Researcher: The target is the transcriptional regulator MntR from Bacillota: MTINESVENYLETILILSQKSPIVRSIDIATELNFKKSSVSVAMKNLREKEYITMTNEGYIHLTEAGQKIANMVYEKHTFLSGWLENLGVNDKTAAEDACRIEHVISNESFEAIKKYVNKNTRNINL

The starting nanobody, numbered sequentially, is: EVQLVESGGGLVQAGGSLRLSCAASGFRVGFVVMTWYRQAPGKEREWVAAIYPSGSTQYADSVKGRFTISRDNSKNTVYLQMNSLKPEDTAVYYCNVEMWLSLSKRYDYWGQGTQVTVSS

Predicted structure:
């Protein structure tokens, strides 16, 4: 896994946790990913240094504009690719797992091309 | 608890307009994919439009150029502006959210729907 894939995975996880709560802490991320707290602490330090997140004195994590942009793009890929695979007949669990593998390695150009093709030739998600 | 409440449906003449609202609670609309579906009597449920956390939007070909999905994060509400309505748009319109509890766990939540009737 490239360093960019690790960064994207953490930022996407922060976005998902933020869906229900404005408060996200390193322990919440560690629990979600089933990672050691020490590993998550190192990752959060790296994300702060890259200016993708901020942390309050209480340890509350917030996405910056730059971090949010990355997280939004990966989340869009995840959601679209999962739904597309399900429409092709892949079960829910496998679709989510494979979407997760694809979303970090596919270029934005290729992703946009797939979206256009799918929208033109089939209905998007038809549940 | 996740809840979605649609409103704004009604009877309108062909060529008219309506704006549907989906008031959400239990999650933040700016962090999820929000989707409108519709179902006419005797037909399968049809995907209509979606808005992503980025603000990117997608539309079914049948409504493209006539419908606009938008959201107001401060009101935690998603809208569907429906212009140039046709009798074929007559349906119950449903708001939907796909919630990811983790990257491997997904739940779908649905509102109760709002009736749109377009008369000739």
């Amino acid at each position: 896994m490239t360093i960019n894939e690790s960064v994207e995975n953490y930022l996407e996880t922060i976005l998902i946790l933020s869906q229900k709560s404005p408060i996200v802490r390193s322990i919440d991320i560690a629990t979600e990913l089933n990672f050691k707290k020490s590993s998550v602490s190192v990752a959060m330090k790296n994300l702060r240094e890259k200016e993708y997140i901020t942390m309050t004195n209480e340890g509350y994590i917030h996405l910056t504009e730059a971090g949010q942009k990355i997280a939004n793009m990966v989340y869009e890929k995840h959601t679209f690719l999962s739904g597309w695979l399900e429409n092709l007949g892949v079960n829910d669990k496998t679709a989510a797992e494979d979407a997760c593998r694809i979303e970090h390695v596919i270029s934005n150009e290729s992703f946009e091309a797939i979206k256009k093709y799918v929208n033109k030739n089939t209905r998007n998600i038809n549940l | 608890e996740v809840q979605l409440v649609e409103s704004g449906g009604g009877l309108v003449q062909a060529g008219g307009s309506l704006r549907l609202s989906c008031a959400a609670s239990g999650f933040r609309v700016g962090f999820v994919v929000m989707t409108w579906y519709r179902q006419a009597p005797g037909k399968e449920r049809e995907w209509v439009a979606a808005i992503y956390p980025s603000g990117s939007t997608q539309y079914a070909d049948s409504v493209k150029g006539r419908f606009t999905i938008s959201r107001d994060n401060s009101k935690n509400t998603v809208y569907l502006q429906m212009n140039s309505l046709k009798p074929e748009d007559t349906a119950v319109y449903y708001c939907n959210v796909e919630m990811w509890l983790s990257l491997s766990k997904r739940y779908d939540y649905w509102g109760q729907g709002t009736q749109v009737t377009v008369s000739s």

Modeller: All structures and outcomes here are computed predictions, untested by experiment.

Researcher: What do Y52R and S104T do in the first round?

Modeller: They are predicted to be tolerated, without gain, so the starting design remains the incumbent. In CDR2, Y52 rests against target E76, whereas arginine only grazes target L127. Position 104 in CDR3 stays peripheral.

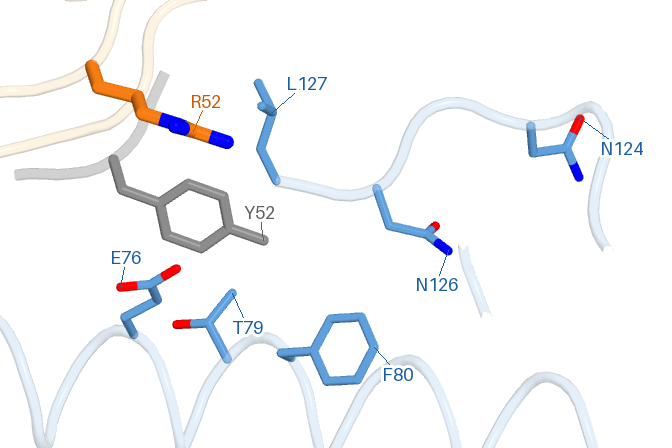
Y52R near target E76 and L127, with the old side chain gray, the new one orange and target residues blue. These views use one predicted model apiece and draw its polar contacts as dashes; the text counts only contacts that most of the models share.

Researcher: What about P53N alone?

Modeller: That change is predicted to be helpful and is kept. Proline lies against target Y75, while asparagine hydrogen-bonds to target N72. Its amide probably suits this polar neighbour better than proline's ring.

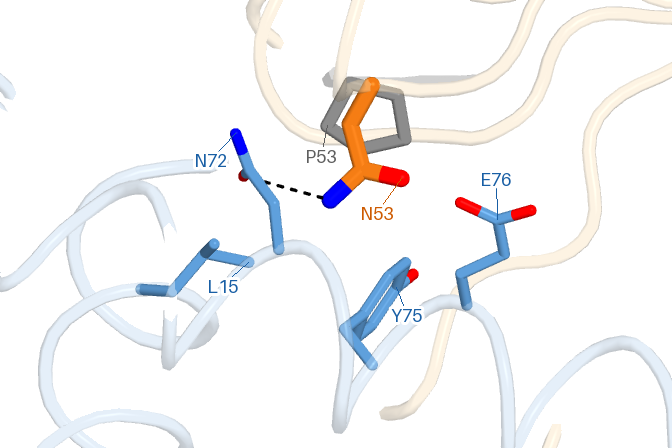
P53N beside target N72 and Y75.

Researcher: What does L103N do in CDR3?

Modeller: It is predicted to be harmless but brings no gain, so leucine stays. L103 lies against target E12, I16, H78 and C100, with a backbone hydrogen bond to H78, while the polar asparagine keeps only C100. A new contact between binder Q58 and target K115 may partly offset the loss.

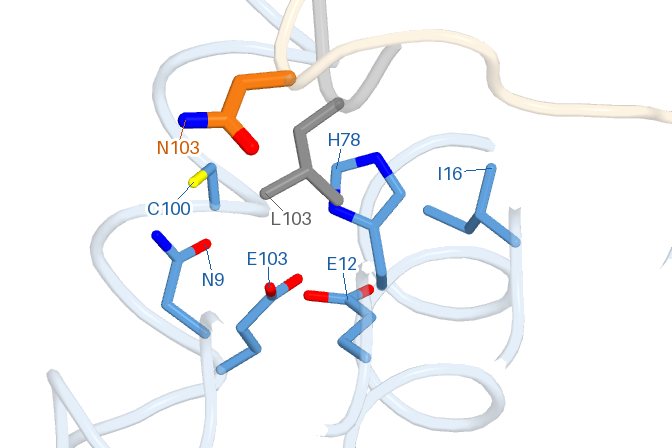
L103N near target E12, I16, H78 and C100.

Researcher: And Y52W, L101I and D108K?

Modeller: Predicted to be advantageous, all three carry forward. The larger ring at 52 retains target E76 and reaches T79. Position 101 still skims the target and 108 has no stable partner, making tryptophan a plausible but unproven cause.

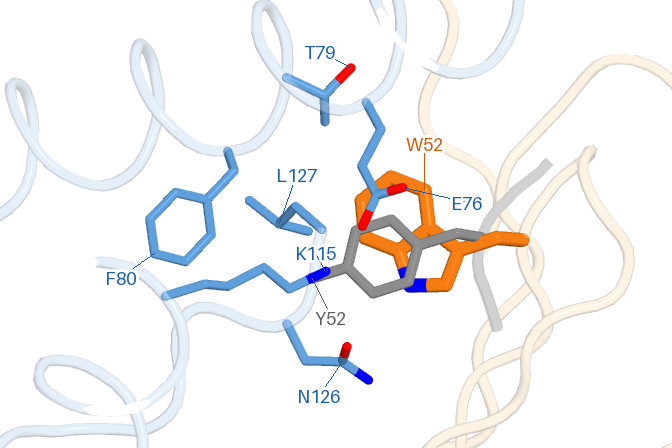
Y52W near target E76 and T79.

Researcher: How do V32T and R106H fare?

Modeller: They are predicted to be harmless, but the incumbent stays. Threonine meets target Q19 as the similarly shaped valine does. Histidine replaces arginine's salt bridge to target E86 with a hydrogen bond, which may be enough to compensate.

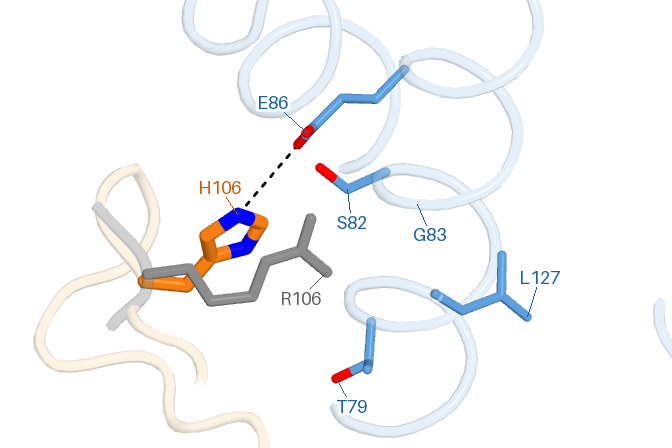
R106H near target S82 and E86.

Researcher: What follows from V32N, W100T and R106L?

Modeller: The set is predicted to be damaging and is dropped. N32 adds hydrogen bonds to target Q19 and Y75, but the small T100 gives up target S82 and A96, and leucine cannot form the salt bridge to target E86. The whole pose shifts too, so blame is hard to assign.

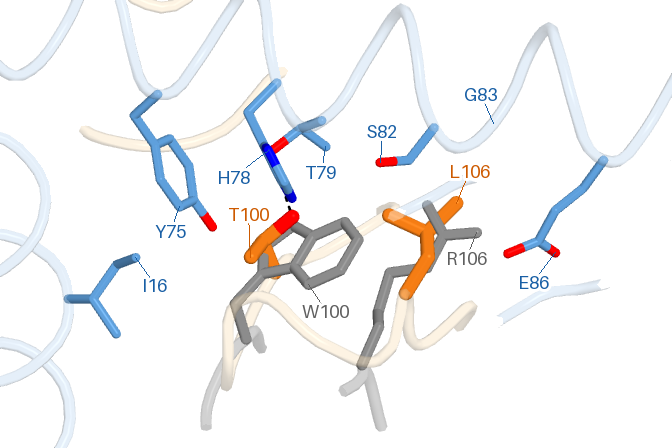
W100T and R106L with target Y75, H78, S82 and E86.

Researcher: What of F27Y and F31I in CDR1?

Modeller: The pair is predicted to be tolerated but is not adopted. Isoleucine loses F31's contacts with target S18 and Q19, and the already marginal position 27 disengages. New hydrogen bonds from binder S54 to target E76 may offset this.

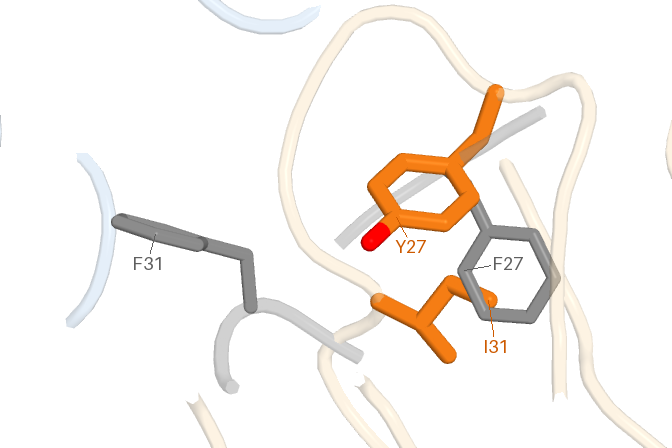
F31I and F27Y, with the old binder laid onto the new pose.

Researcher: And S54R with Q58L?

Modeller: These are predicted to be helpful, giving a new incumbent. Arginine keeps serine's contact with target N72, extends to M73 and E76, and forms a salt bridge with E112. Leucine settles against target N119, which glutamine only brushes. Either change could be responsible.

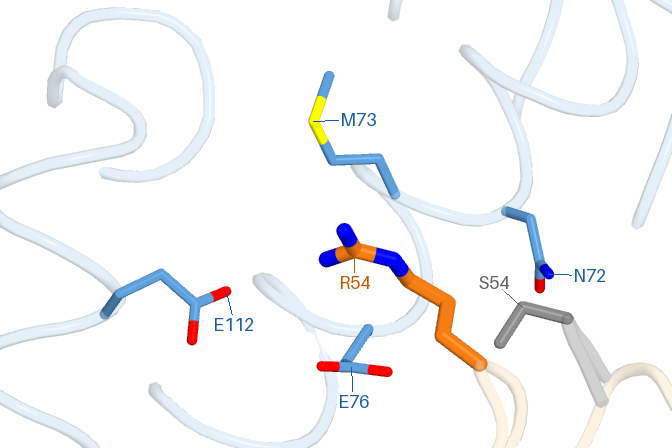
S54R among target N72, M73, E76 and E112.

Researcher: What happens with R54S and W100L?

Modeller: Together they are predicted to be advantageous, and both are kept. The restored serine loses the salt bridge but hydrogen-bonds to target E76. Leucine retains tryptophan's contacts with target I16, Y75, H78 and T79, and its backbone gains a hydrogen bond to target Q19. A smaller hydrophobic residue may fit this site better.

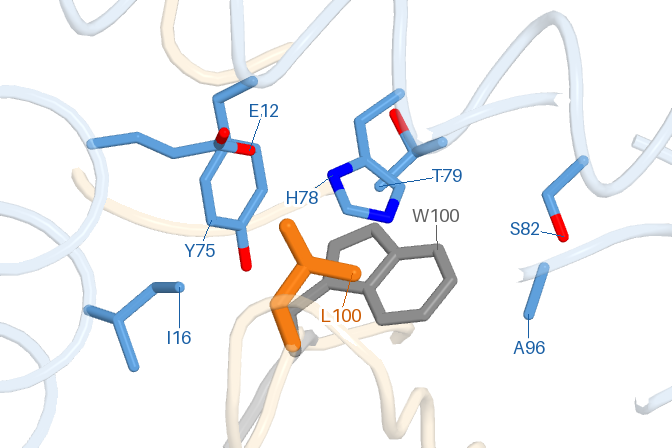
W100L among target I16, Y75, H78 and T79.

Researcher: How about F31G and L103P?

Modeller: They are predicted to be very harmful, so the incumbent stands. Glycine gives up the ring's packing against target L15, S18 and Q19, and proline loses leucine's against target N9, E12 and L33. Earlier rounds tolerate lost packing at either position, so the combined loss or altered loop flexibility may be the cause.

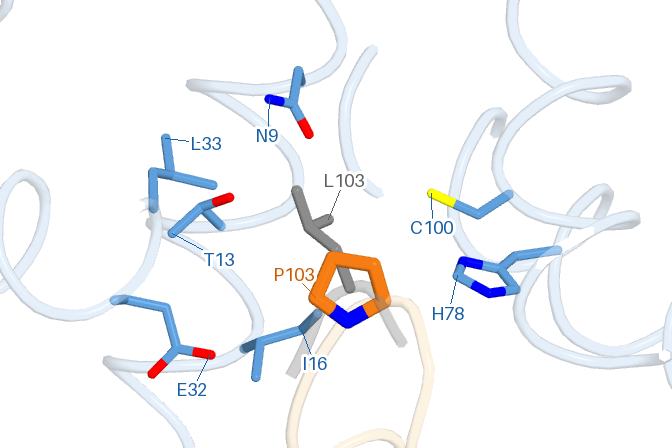
L103P near target N9, L33 and H78.

Researcher: And F31Y with S104T?

Modeller: This pair is predicted to be helpful and joins the incumbent. Tyrosine covers target L15, S18 and Q19 just as phenylalanine does, while threonine lightly brushes target M1, I3 and E97 as well as A96. These contacts do not clearly explain the gain.

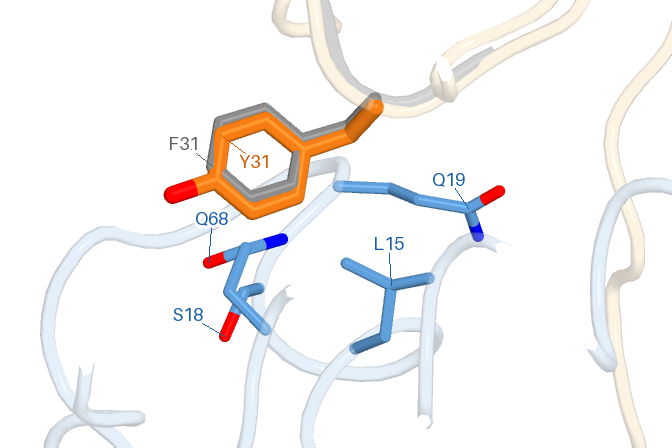
F31Y beside target L15, S18 and Q19.

Researcher: What do F27A and Y31F do?

Modeller: They are predicted to be harmless, with no benefit, and are not kept. Position 27 remains marginal, and either ring at 31 meets the same target residues, suggesting that the hydroxyl is dispensable.

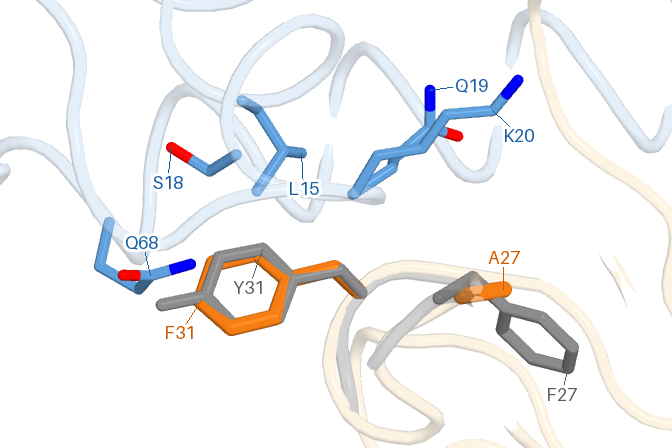
Y31F and F27A near target L15, Q19 and K20.

Researcher: What if Y31F comes with L58F?

Modeller: That combination is predicted to be damaging and is set aside. F31 loses target L15, and F58 loses leucine's contact with target N119. Since Y31F is tolerated in the previous round, the bulky ring at 58 is the likelier cause.

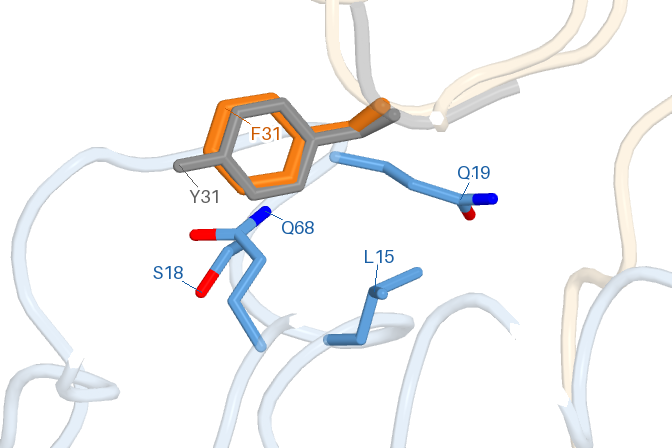
Y31F near target L15, S18 and Q19.

Researcher: And Y31W with L58R?

Modeller: Predicted to be severely damaging, they are discarded. Tryptophan keeps tyrosine's partners and adds target Q68, but binder R28 loses its hydrogen bonds to target S18 and Q19. R58 gains a salt bridge to target E112 yet sits near the positive target K115. Charge repulsion and a disturbed CDR1 may both contribute.

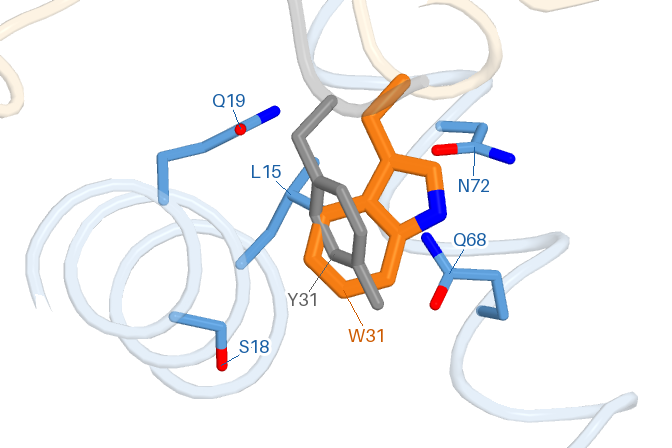
Y31W with target L15, S18, Q19 and Q68.

Researcher: How do S102G and R106K compare with the incumbent?

Modeller: They are predicted to be harmful, so it stays. Glycine gains a backbone hydrogen bond to target E32, and lysine preserves arginine's bonds to target S82 and E86. The local contacts do not explain the decline, though some packing is lost elsewhere, including binder N53 against target N72.

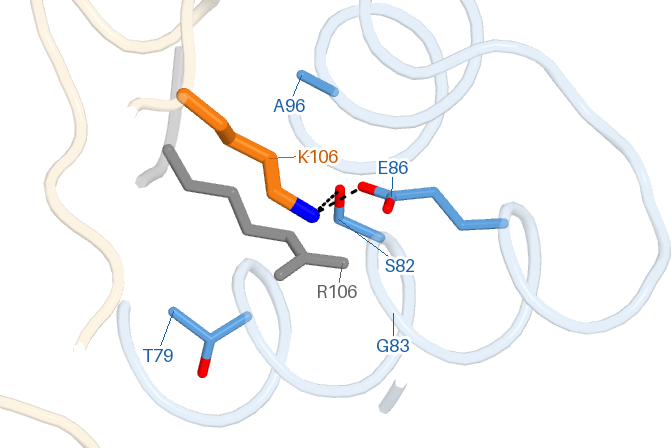
R106K near target S82, E86 and A96.

Researcher: What about L58T and R106N?

Modeller: This round is predicted to be highly damaging, and neither change survives. Threonine lets go of target N119, while the short, neutral asparagine loses both the hydrogen bond to target S82 and the salt bridge to E86. Weakening two sites together may explain the large drop.

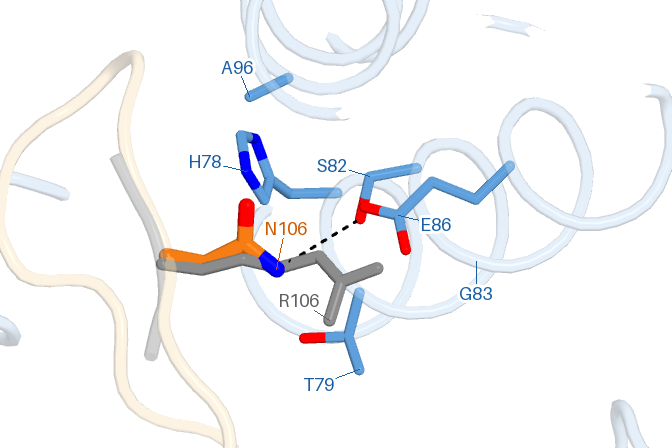
R106N near target H78, S82 and E86.

Researcher: And W52F with E98V?

Modeller: The pair is predicted to be advantageous and is adopted. Phenylalanine loses tryptophan's hydrogen bond to target T79 but keeps E76 and F80 and adds L127. Valine retains glutamate's contact with target T79 and also reaches L127. Two nonpolar side chains plausibly suit this largely hydrophobic patch.

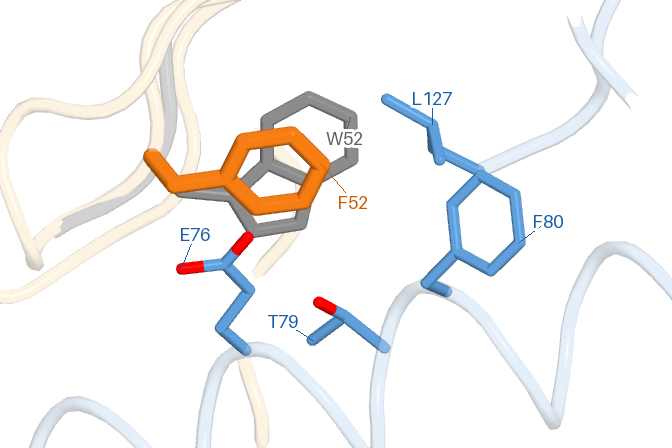
W52F among target E76, T79, F80 and L127.

Researcher: What comes of F27W and N53Y?

Modeller: They are predicted to be harmful, leaving the incumbent in place. Y53 spreads across target K69, N72 and M73 but lacks asparagine's hydrogen bond to N72. W27 leans against target Q19 while binder Y31 loses its packing there and against target L15 and S18, so the new rings may displace useful contacts.

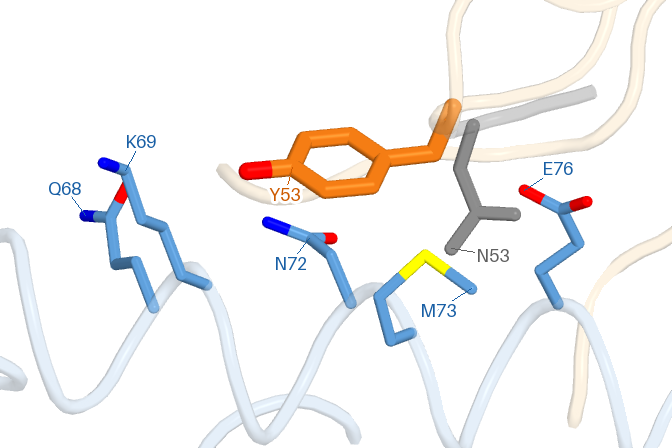
N53Y near target K69, N72 and M73, with the old binder laid onto the new pose.

Researcher: Which design is best overall?

Modeller: The incumbent, predicted to be far better than the start, carries F31Y, Y52F, P53N, Q58L, E98V, W100L, L101I, S104T and D108K: EVQLVESGGGLVQAGGSLRLSCAASGFRVGYVVMTWYRQAPGKEREWVAAIFNSGSTLYADSVKGRFTISRDNSKNTVYLQMNSLKPEDTAVYYCNVVMLISLTKRYKYWGQGTQVTVSS

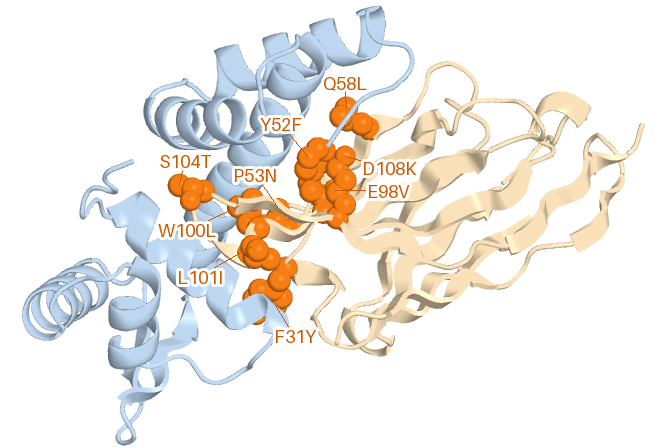
The final complex, with the target pale blue, the binder pale orange and side chains that differ from the start as orange spheres.

Researcher: What does this target want from a binder?

Modeller: The predictions favor moderately sized hydrophobic side chains: F52 and V98 around target T79, F80 and L127, L58 against target F80 and N119, and L100 among target I16, Y75 and H78. Tyrosine or phenylalanine at 31 suits target L15, S18 and Q19. Among polar contacts, they favor N53 bonding to target N72, S54 to target E76, and R106 pairing with target E86.

They disfavor glycine at 31 combined with proline at 103, an aromatic, charged or small polar residue at 58, tyrosine at 53, and losing the polar bond between 106 and target E86. Most changes come in groups, so these preferences for single positions remain inferences.